# Antibody Fv design against a HicB-like antitoxin

The target was a HicB-like antitoxin of toxin-antitoxin system domain-containing protein.

Target sequence: MPHYLIEIFWSDEDDGYIATVPDLPGCSAWGKTQTEAAREIEPAMTAWIDACRKSGDPIPNPSTQARQAA

Starting Fv, numbered sequentially along each chain: VH: EVQLVESGGGLVQPGGSLRLSCAASGFNFRHYYMNWVRQAPGKGLEWVSYIDGSGSTIYYADSVKGRFTISRDNAKNSLYLQMNSLRAEDTAVYYCARERFGVGKAAVGHRFHYWGQGTLVTVSS VL: DIVMTQSPLSLPVTPGEPASISCRSSQSLVEIFGFWYVDWYLQKPGQSPQLLIYLASNRASGVPDRFSGSGSGTDFTLKISRVEAEDVGVYYCMQGSRKSTFGQGTRLEIK

This is the structural model for those sequences.
Amino acid sequence: MPHYLIEIFWSDEDDGYIATVPDLPGCSAWGKTQTEAAREIEPAMTAWIDACRKSGDPIPNPSTQARQAA
Amino acid sequence: EVQLVESGGGLVQPGGSLRLSCAASGFNFRHYYMNWVRQAPGKGLEWVSYIDGSGSTIYYADSVKGRFTISRDNAKNSLYLQMNSLRAEDTAVYYCARERFGVGKAAVGHRFHYWGQGTLVTVSS
Amino acid sequence: DIVMTQSPLSLPVTPGEPASISCRSSQSLVEIFGFWYVDWYLQKPGQSPQLLIYLASNRASGVPDRFSGSGSGTDFTLKISRVEAEDVGVYYCMQGSRKSTFGQGTRLEIK
């Protein structure tokens, strides 16, 4: 399992915390608390990577870093 | 609530360039992944490009790769599409679309949950 | 790239009657978390597209329950149990992988 950046933020729209993995498009998780969102993103990353293996698609390398100040 | 407004469309000659903008409001833009989708007059939908929240992950349809550049300015809540080397087949209404992240235990989101009204690009001599 | 092929391309329907639209992918789509990443969109005349069904079978918020989706693998179906006048427009299926692809569209019309 590569070491991906995980972001967690509050969503008013979804009334909870969203965890996202920028290097894995479409990989996200939701939780009532930050801790729940962080817990749920781990199996989401596993499922996302497993889908790549089953389809033969390349698994992305971690490339997302903190942005330079704009 | 969530609003997306495209602008910058117009008439341009083949080989020319045009820059489209999409102004976003009603949500924290920097967290959300964005797409461009186009529709030629009387034809179906064609996905054009994708950009993640930071701008680090980008995908293009093969038909535009090397000619179009997607970008975003999170400080200005704006998405852009720079279109170079335009061809007649690029004539279309261009929509920006925002993804919605999934909720629940098996969270897989929706690619095109919110759409703008579109902006027309006409490539004609 | 994955090609999504819709059938029929034109669908005249009498109001109150059911309608069914088929979408077939050129290769087996990958199941994620037990879901197929296939969406259905409706574009009403003069409007932007709107999401109807996501993950093959889930209705988006505000979509009437007369719309339903089903399918697996390569074959996906959108059904409307009783067509109403407001359902007129073009329906698109879409696979939602990294490079999304749309079907060519099905024009639903009232006869």
């Amino acid at each position: 399992m590569p070491h991906y950046l995980i972001e967690i933020f509050w969503s008013d729209e979804d009334d909870g915390y969203i965890a996202t993995v920028p290097d894995l498009p479409g990989c996200s998780a939701w939780g009532k608390t930050q801790t729940e969102a962080a817990r749920e993103i781990e199996p989401a990353m596993t499922a996302w990577i497993d889908a790549c293996r089953k389809s033969g698609d390349p698994i992305p390398n971690p490339s997302t870093q903190a942005r330079q100040a704009a | 609530e969530v609003q997306l407004v495209e602008s910058g469309g117009g008439l341009v000659q083949p080989g020319g360039s045009l820059r489209l903008s999409c102004a976003a409001s009603g949500f924290n833009f920097r967290h959300y992944y964005m797409n461009w989708v186009r529709q030629a007059p009387g034809k179906g939908l064609e996905w054009v490009s994708y950009i993640d929240g930071s701008g680090s992950t980008i995908y293009y349809a093969d038909s535009v790769k090397g000619r179009f550049t997607i970008s975003r300015d999170n400080a200005k809540n704006s998405l852009y599409l720079q279109m170079n080397s335009l061809r007649a087949e690029d004539t279309a209404v261009y929509y920006c679309a925002r993804e919605r992240f999934g909720v629940g235990k098996a969270a897989v989101g929706h690619r095109f949950h919110y759409w703008g009204q579109g902006t027309l690009v006409t490539v004609s001599s | 790239d994955i090609v999504m092929t819709q059938s029929p391309l034109s669908l005249p329907v009498t109001p109150g009657e059911p309608a069914s639209i088929s979408c077939r992918s050129s290769q087996s789509l990958v199941e994620i978390f037990g879901f197929w990443y296939v969406d259905w969109y409706l574009q009403k005349p003069g409007q932007s597209p709107q999401l109807l069904i996501y993950l093959a079978s889930n209705r988006a918020s505000g979509v009437p329950d007369r719309f339903s989706g089903s399918g697996s693998g390569t074959d996906f179906t959108l059904k409307i149990s009783r067509v109403e006048a407001e359902d007129v427009g073009v329906y698109y299926c879409m696979q939602g992988s990294r490079k999304s692809t749309f079907g060519q569209g099905t024009r639903l019309e009232i006869k």

All structures and binding outcomes here were computed, and none was measured.

## CDR-H2 and the light-chain contacts

Step 1 combined heavy-chain S54→V/T57→W with light-chain R98→W. S54 had rested against target R67, T57 had hydrogen-bonded to the P22 backbone, and R98 had lain on W48. With these replacements, the binder likely ranked alongside its parent, the starting design, which was kept. W57 reached target D23 and P60, W98 spread over W48, C52, D57 and P58, and V54 only grazed E7. The added surface may have been offset by the lost hydrogen bond and the loss of light-chain V30's contact with target S55.

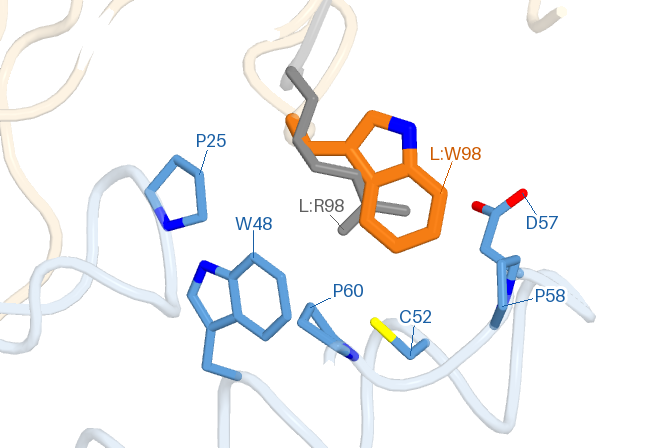
Light-chain R98→W near target W48, C52, D57 and P58, with the old side chain gray, the new one orange and target residues blue. These views use one predicted model apiece and draw its polar contacts as dashes; the text goes by what most predictions agree on, which may be fewer bonds.

Step 2 was light-chain F33→L, whose ring had covered target P43, A44 and A47. Its predicted binding was judged better, and it became the parent. L33 kept the two alanines, and leucine may fit this shallow helical surface more easily. Elsewhere, heavy-chain Y32 gained a hydrogen bond to target S11, and K105 gained a backbone bond to W30 and a salt bridge to E36, while V103 left W30. Some of the benefit may therefore have been indirect.

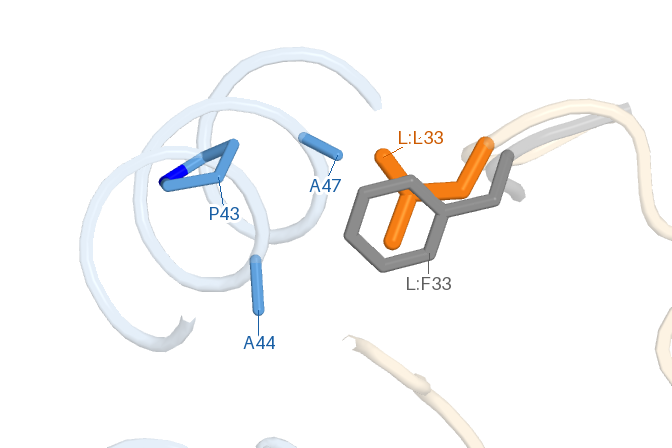
Light-chain F33→L beside target P43, A44 and A47.

## CDR-H1 and accompanying positions

Step 3, heavy-chain Y32→E, replaced a tyrosine that touched target F9 and hydrogen-bonded to S11. Affinity was estimated to be far lower than the parent's, and Y32 stayed. E32 found no lasting partner, and the heavy-chain T57 bond and K105 salt bridge disappeared. The replacement probably cost aromatic packing while putting negative charge near the target's acidic E13.

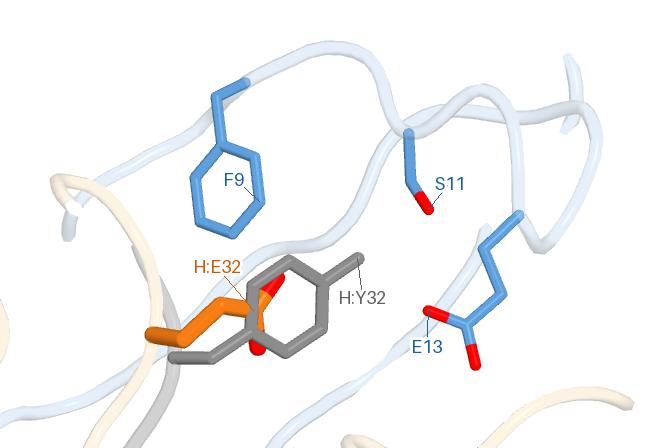
Heavy-chain Y32→E with target F9, S11 and E13.

Step 4 joined heavy-chain Y33→E/S54→N with light-chain S97→L. Y33 had only brushed target T20, V21 and P22, S54 now grazed Q68, and S97 had no regular contact. Predicted affinity increased, making this the new parent. E33 hydrogen-bonded to the target G26 backbone, N54 lay loosely by E7, P22 and T64, and L97 stayed off the target. Heavy-chain T57 gained contact with P25, although the Y32 bond to S11 and light-chain V30's contact with A51 were lost. The E33 bond was a plausible contributor, but this step could not separate the replacements.

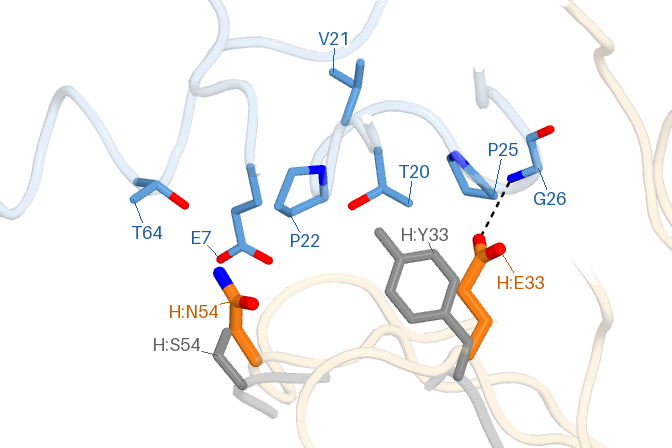
Heavy-chain Y33→E/S54→N near target E7, T20, P22 and G26.

## CDR-H3 and position 33 of each chain

Step 5 was heavy-chain D52→S/R98→A/G102→F. R98 had formed a salt bridge with target E13, while D52 had skimmed P22 and G102 had skimmed D14, I18 and W30. The binder likely ranked far below the parent and was dropped. A98 lost E13, S52 remained marginal, and F102 merely brushed S28. Heavy-chain F101 left S28, and the backbone bonds from K105 to target W30 and G109 to G26 broke. Lost charge pairing, a loop crowded by the new ring, or both could have been responsible.

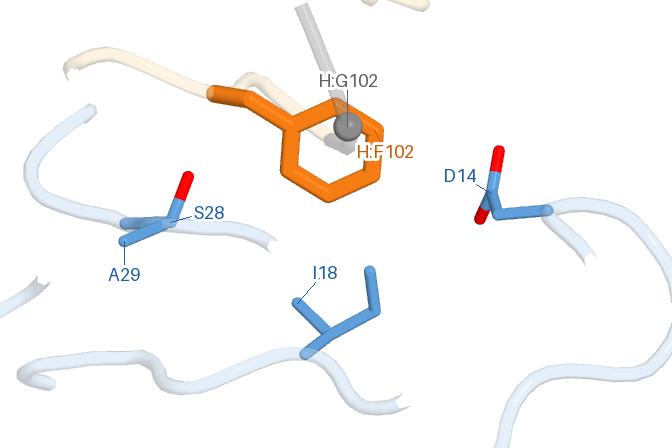
Heavy-chain G102→F near target D14, I18 and S28, with the old binder laid onto the new pose.

Step 6 paired heavy-chain A106→G/A107→I with light-chain L33→Q. A106 had lightly touched target S28, A29, E40 and A44, A107 had shared a backbone hydrogen bond with S28, and L33 had sat on A44 and A47. Computed binding was judged far worse, so the parent stood. G106 and I107 preserved their contacts, but Q33 only skimmed the helix. A polar amide probably suited the alanine patch poorly, though altered loop flexibility or bulk could also have mattered.

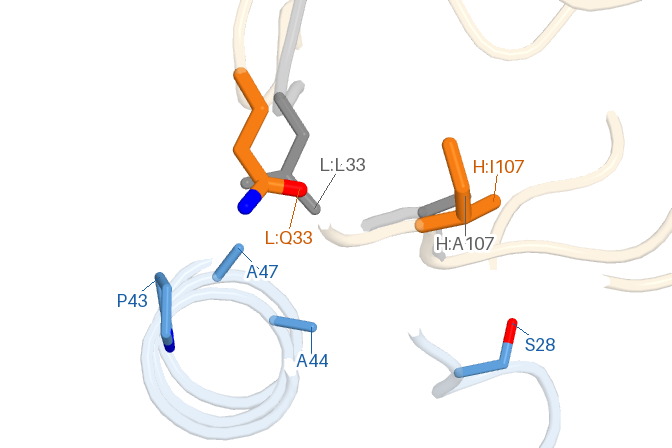
Heavy-chain A107→I and light-chain L33→Q with target S28, P43, A44 and A47.

Step 7, heavy-chain E33→H, replaced the glutamate bonded to the target G26 backbone. Affinity was estimated to be lower than the parent's, and E33 was retained. H33 lost the bond and only grazed T20, suggesting that histidine could not stand in for the carboxylate.

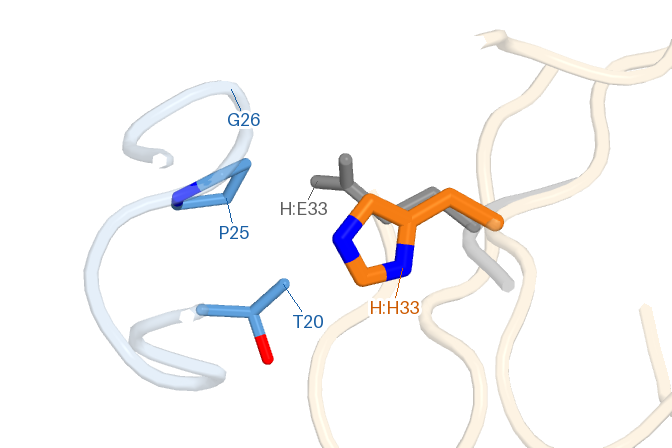
Heavy-chain E33→H near target T20, P25 and G26.

Step 8 replaced the same G26-bonded residue through heavy-chain E33→F. Predicted affinity decreased sharply, and the variant was set aside. F33 leaned on target T20, and contacts appeared from heavy-chain D52 to P22, R100 to the E13 backbone and V108 to A44, evidently without compensating. Tyrosine, histidine and phenylalanine all missed the G26 bond, so this site appeared to favor a well-placed acceptor over a ring.

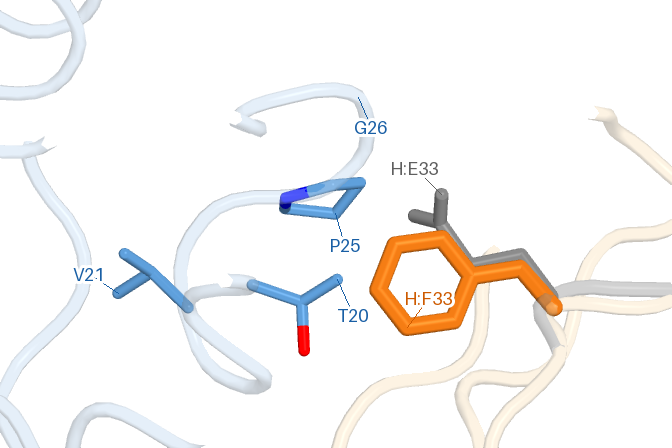
Heavy-chain E33→F near target T20, V21, P25 and G26.

## CDR-H3 around target F9 and E13

Step 9 was heavy-chain F101→M/G109→H/Y114→G. F101 had nestled among target F9, I18, T20 and S28, G109 had made a backbone bond with G26, and Y114 had both touched and hydrogen-bonded to E13. The binder likely ranked far below the parent and was not kept. It shifted on the target, with M101 moving to G26 and bonding to S28 through the backbone, while H109 and G114 had no stable contact. Despite some new contacts, the heavy-chain E33 and K105 hydrogen bonds and the R100 salt bridge to E13 were lost. Removing several anchors together probably unseated the loop.

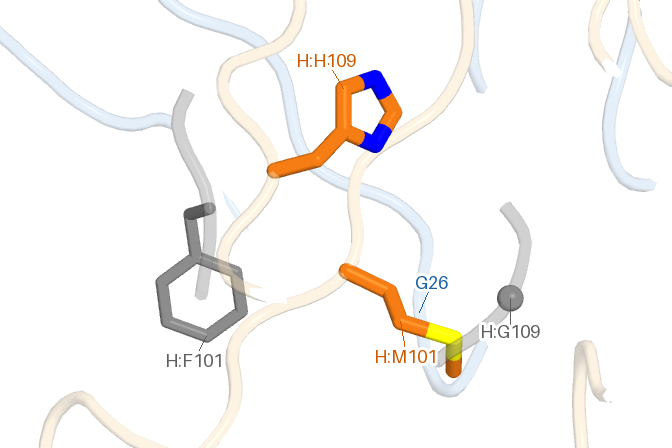
Heavy-chain F101→M/G109→H near target G26, with the old binder laid onto the new pose.

Step 10, heavy-chain H31→D/R98→S/F101→V, changed H31 on target F9, R98 at E13, and F101 among F9, I18, T20 and S28. Predicted binding was judged far worse, leaving the parent in place. No reliable binding arrangement emerged, so new contacts could not be assigned. Weakening the aromatic patch and the charge pairing together was a plausible cause.

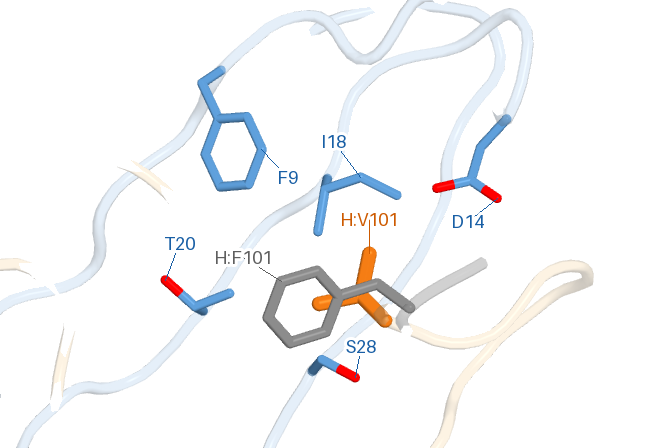
Heavy-chain F101→V with target F9, I18, T20 and S28.

Step 11 was heavy-chain F101→Y/G104→A/H113→Y. F101 had the same partners as before, G104 had brushed target W30, and H113 had stayed clear of the target. Affinity was estimated to be higher, and the variant became the parent. Y101 kept all the ring's contacts, while A104 and Y113 behaved like their predecessors. Heavy-chain R100 gained a hydrogen bond to the target E13 backbone, and the G102 backbone bonded to D14. The loop may have settled more favorably, though no single replacement could be credited.

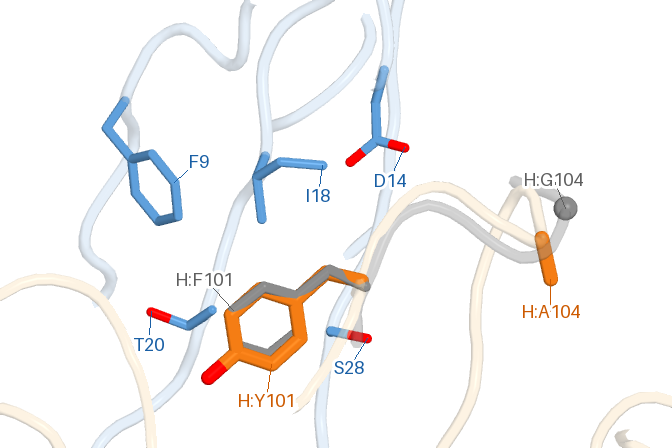
Heavy-chain F101→Y/G104→A near target F9, D14, I18, T20 and S28.

## Around the target's P25–S28 stretch

Step 12 was heavy-chain S56→N/T57→I/A107→S. S56 had no regular partner, T57 had bonded to the target P22 backbone and touched P25, and A107 had paired with the S28 backbone. Predicted affinity roughly matched that of the parent, which was retained. N56 stayed free, I57 kept only P25, and S107 kept its bond. A hydrogen bond that heavy-chain N54 had by then formed with target E7 also vanished. These polar contacts thus seemed dispensable or easily offset.

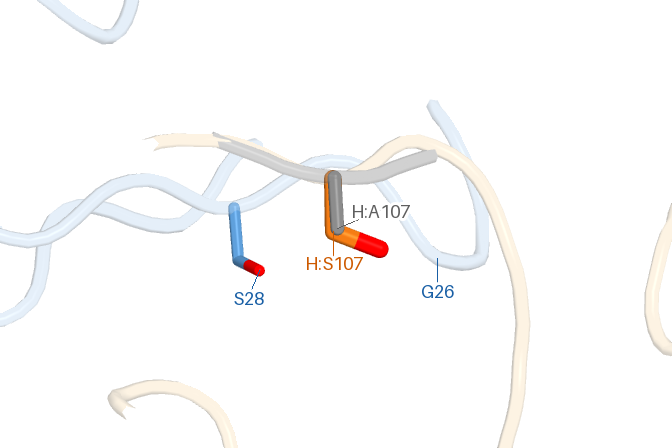
Heavy-chain A107→S beside target G26 and S28.

Step 13, heavy-chain Y101→L, removed the ring lying among target F9, I18, T20 and S28. The binder likely ranked below the parent, so Y101 stayed. L101 held I18 and S28 but lost F9 and T20. Spanning this patch apparently took an aromatic ring, consistent with the earlier methionine and valine combinations.

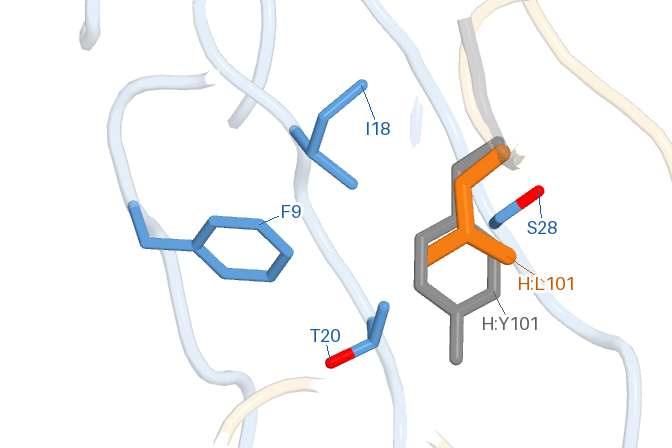
Heavy-chain Y101→L with target F9, I18, T20 and S28.

Step 14 made heavy-chain A107→S alone, at the backbone pairing with target S28. Its computed binding was judged about equivalent, and the parent was unchanged. The bond persisted, as it had with isoleucine, presumably because it needed only main-chain atoms.

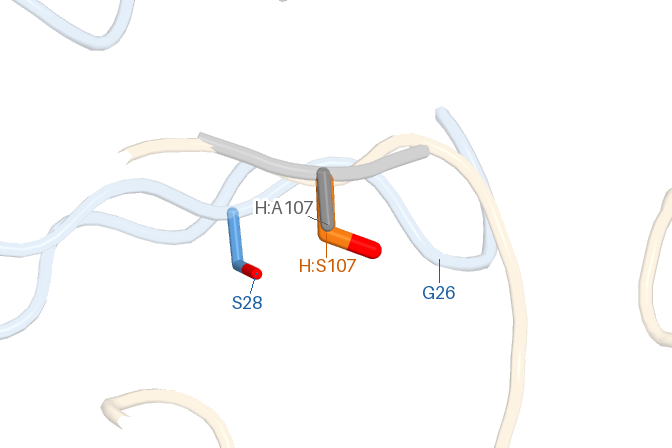
Heavy-chain A107→S with target G26 and S28.

Step 15, heavy-chain V108→I, enlarged a side chain resting on target W48. Affinity was estimated to be close to the parent's, and V108 was kept. I108 touched the same tryptophan, so the extra carbon seemed to add little.

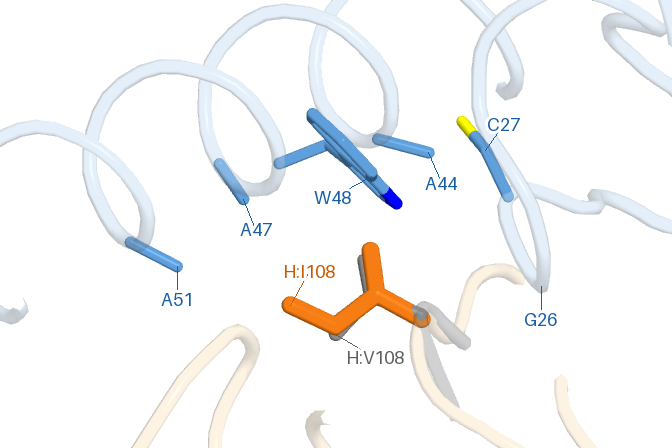
Heavy-chain V108→I near target A44, A47, W48 and A51.

Step 16 was heavy-chain Y50→L/V108→I/G109→H. Y50 had lain against target P25, V108 against W48, and G109 now only skimmed G26. Predicted affinity decreased, and the variant was dropped. L50 kept P25, I108 traded W48 for a backbone bond to S28, and H109 pressed against G26. A few packing contacts appeared, but the heavy-chain E33 bond to G26, R100 salt bridge to E13 and G102 bond to D14 were lost. Since I108 alone was neutral, H109 or L50 was the likelier cause. Both H109 variants lost the E33 bond, which suggested crowding at G26.

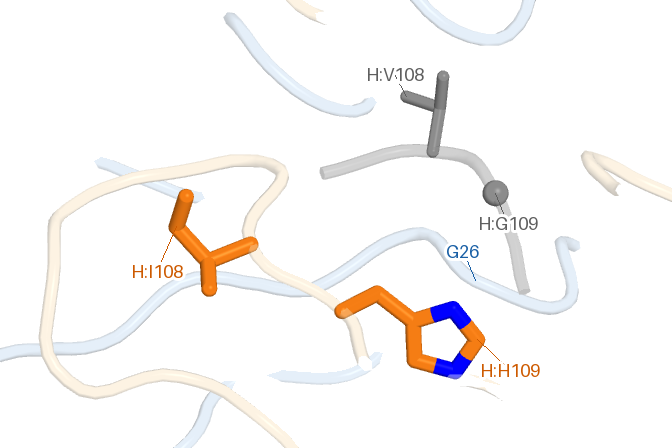
Heavy-chain V108→I/G109→H near target G26, with the old binder laid onto the new pose.

## The resulting interface

The best design came from step 11 and carried heavy-chain Y33→E/S54→N/F101→Y/G104→A/H113→Y and light-chain F33→L/S97→L. Its predicted binding was far better than the starting design's, and its interface was modelled with confidence.

Final sequence: VH: EVQLVESGGGLVQPGGSLRLSCAASGFNFRHYEMNWVRQAPGKGLEWVSYIDGNGSTIYYADSVKGRFTISRDNAKNSLYLQMNSLRAEDTAVYYCARERYGVAKAAVGHRFYYWGQGTLVTVSS VL: DIVMTQSPLSLPVTPGEPASISCRSSQSLVEILGFWYVDWYLQKPGQSPQLLIYLASNRASGVPDRFSGSGSGTDFTLKISRVEAEDVGVYYCMQGLRKSTFGQGTRLEIK

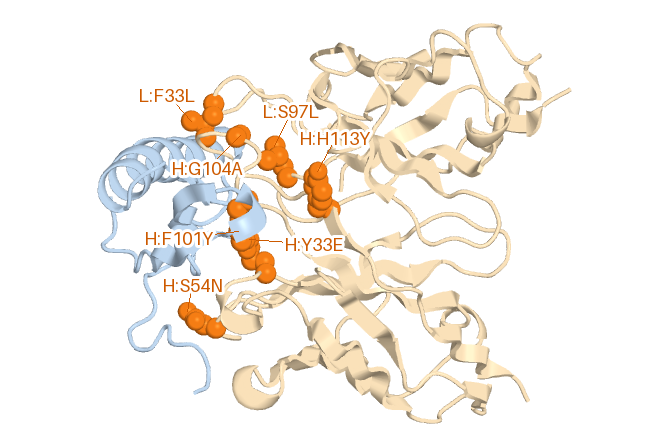
The whole final complex, with the target pale blue, the binder pale orange and side chains that differ from the start as orange spheres.

The predictions favored aromatic side chains around target F9, especially heavy-chain Y32 and a ring at 101 that also covered I18, T20 and S28. The acidic E13 and D14 were met by heavy-chain R98, R100 and Y114, although these were never tested singly. Heavy-chain glutamate at 33 suited the target G26 backbone, and light-chain leucine at 33 suited A44 and A47. CDR-H3 also paired with the target's S28 and W30 backbone, with heavy-chain K105 reaching E36. Alanine or serine served at heavy-chain 107, and valine or isoleucine at 108 against target W48.

On the heavy chain, the predictions disfavored glutamate at 32, histidine or phenylalanine at 33 and non-aromatic residues at 101. Less certainly, because the evidence came from combined replacements, they argued against removing heavy-chain R98, enlarging G102 or G109, or making light-chain 33 polar.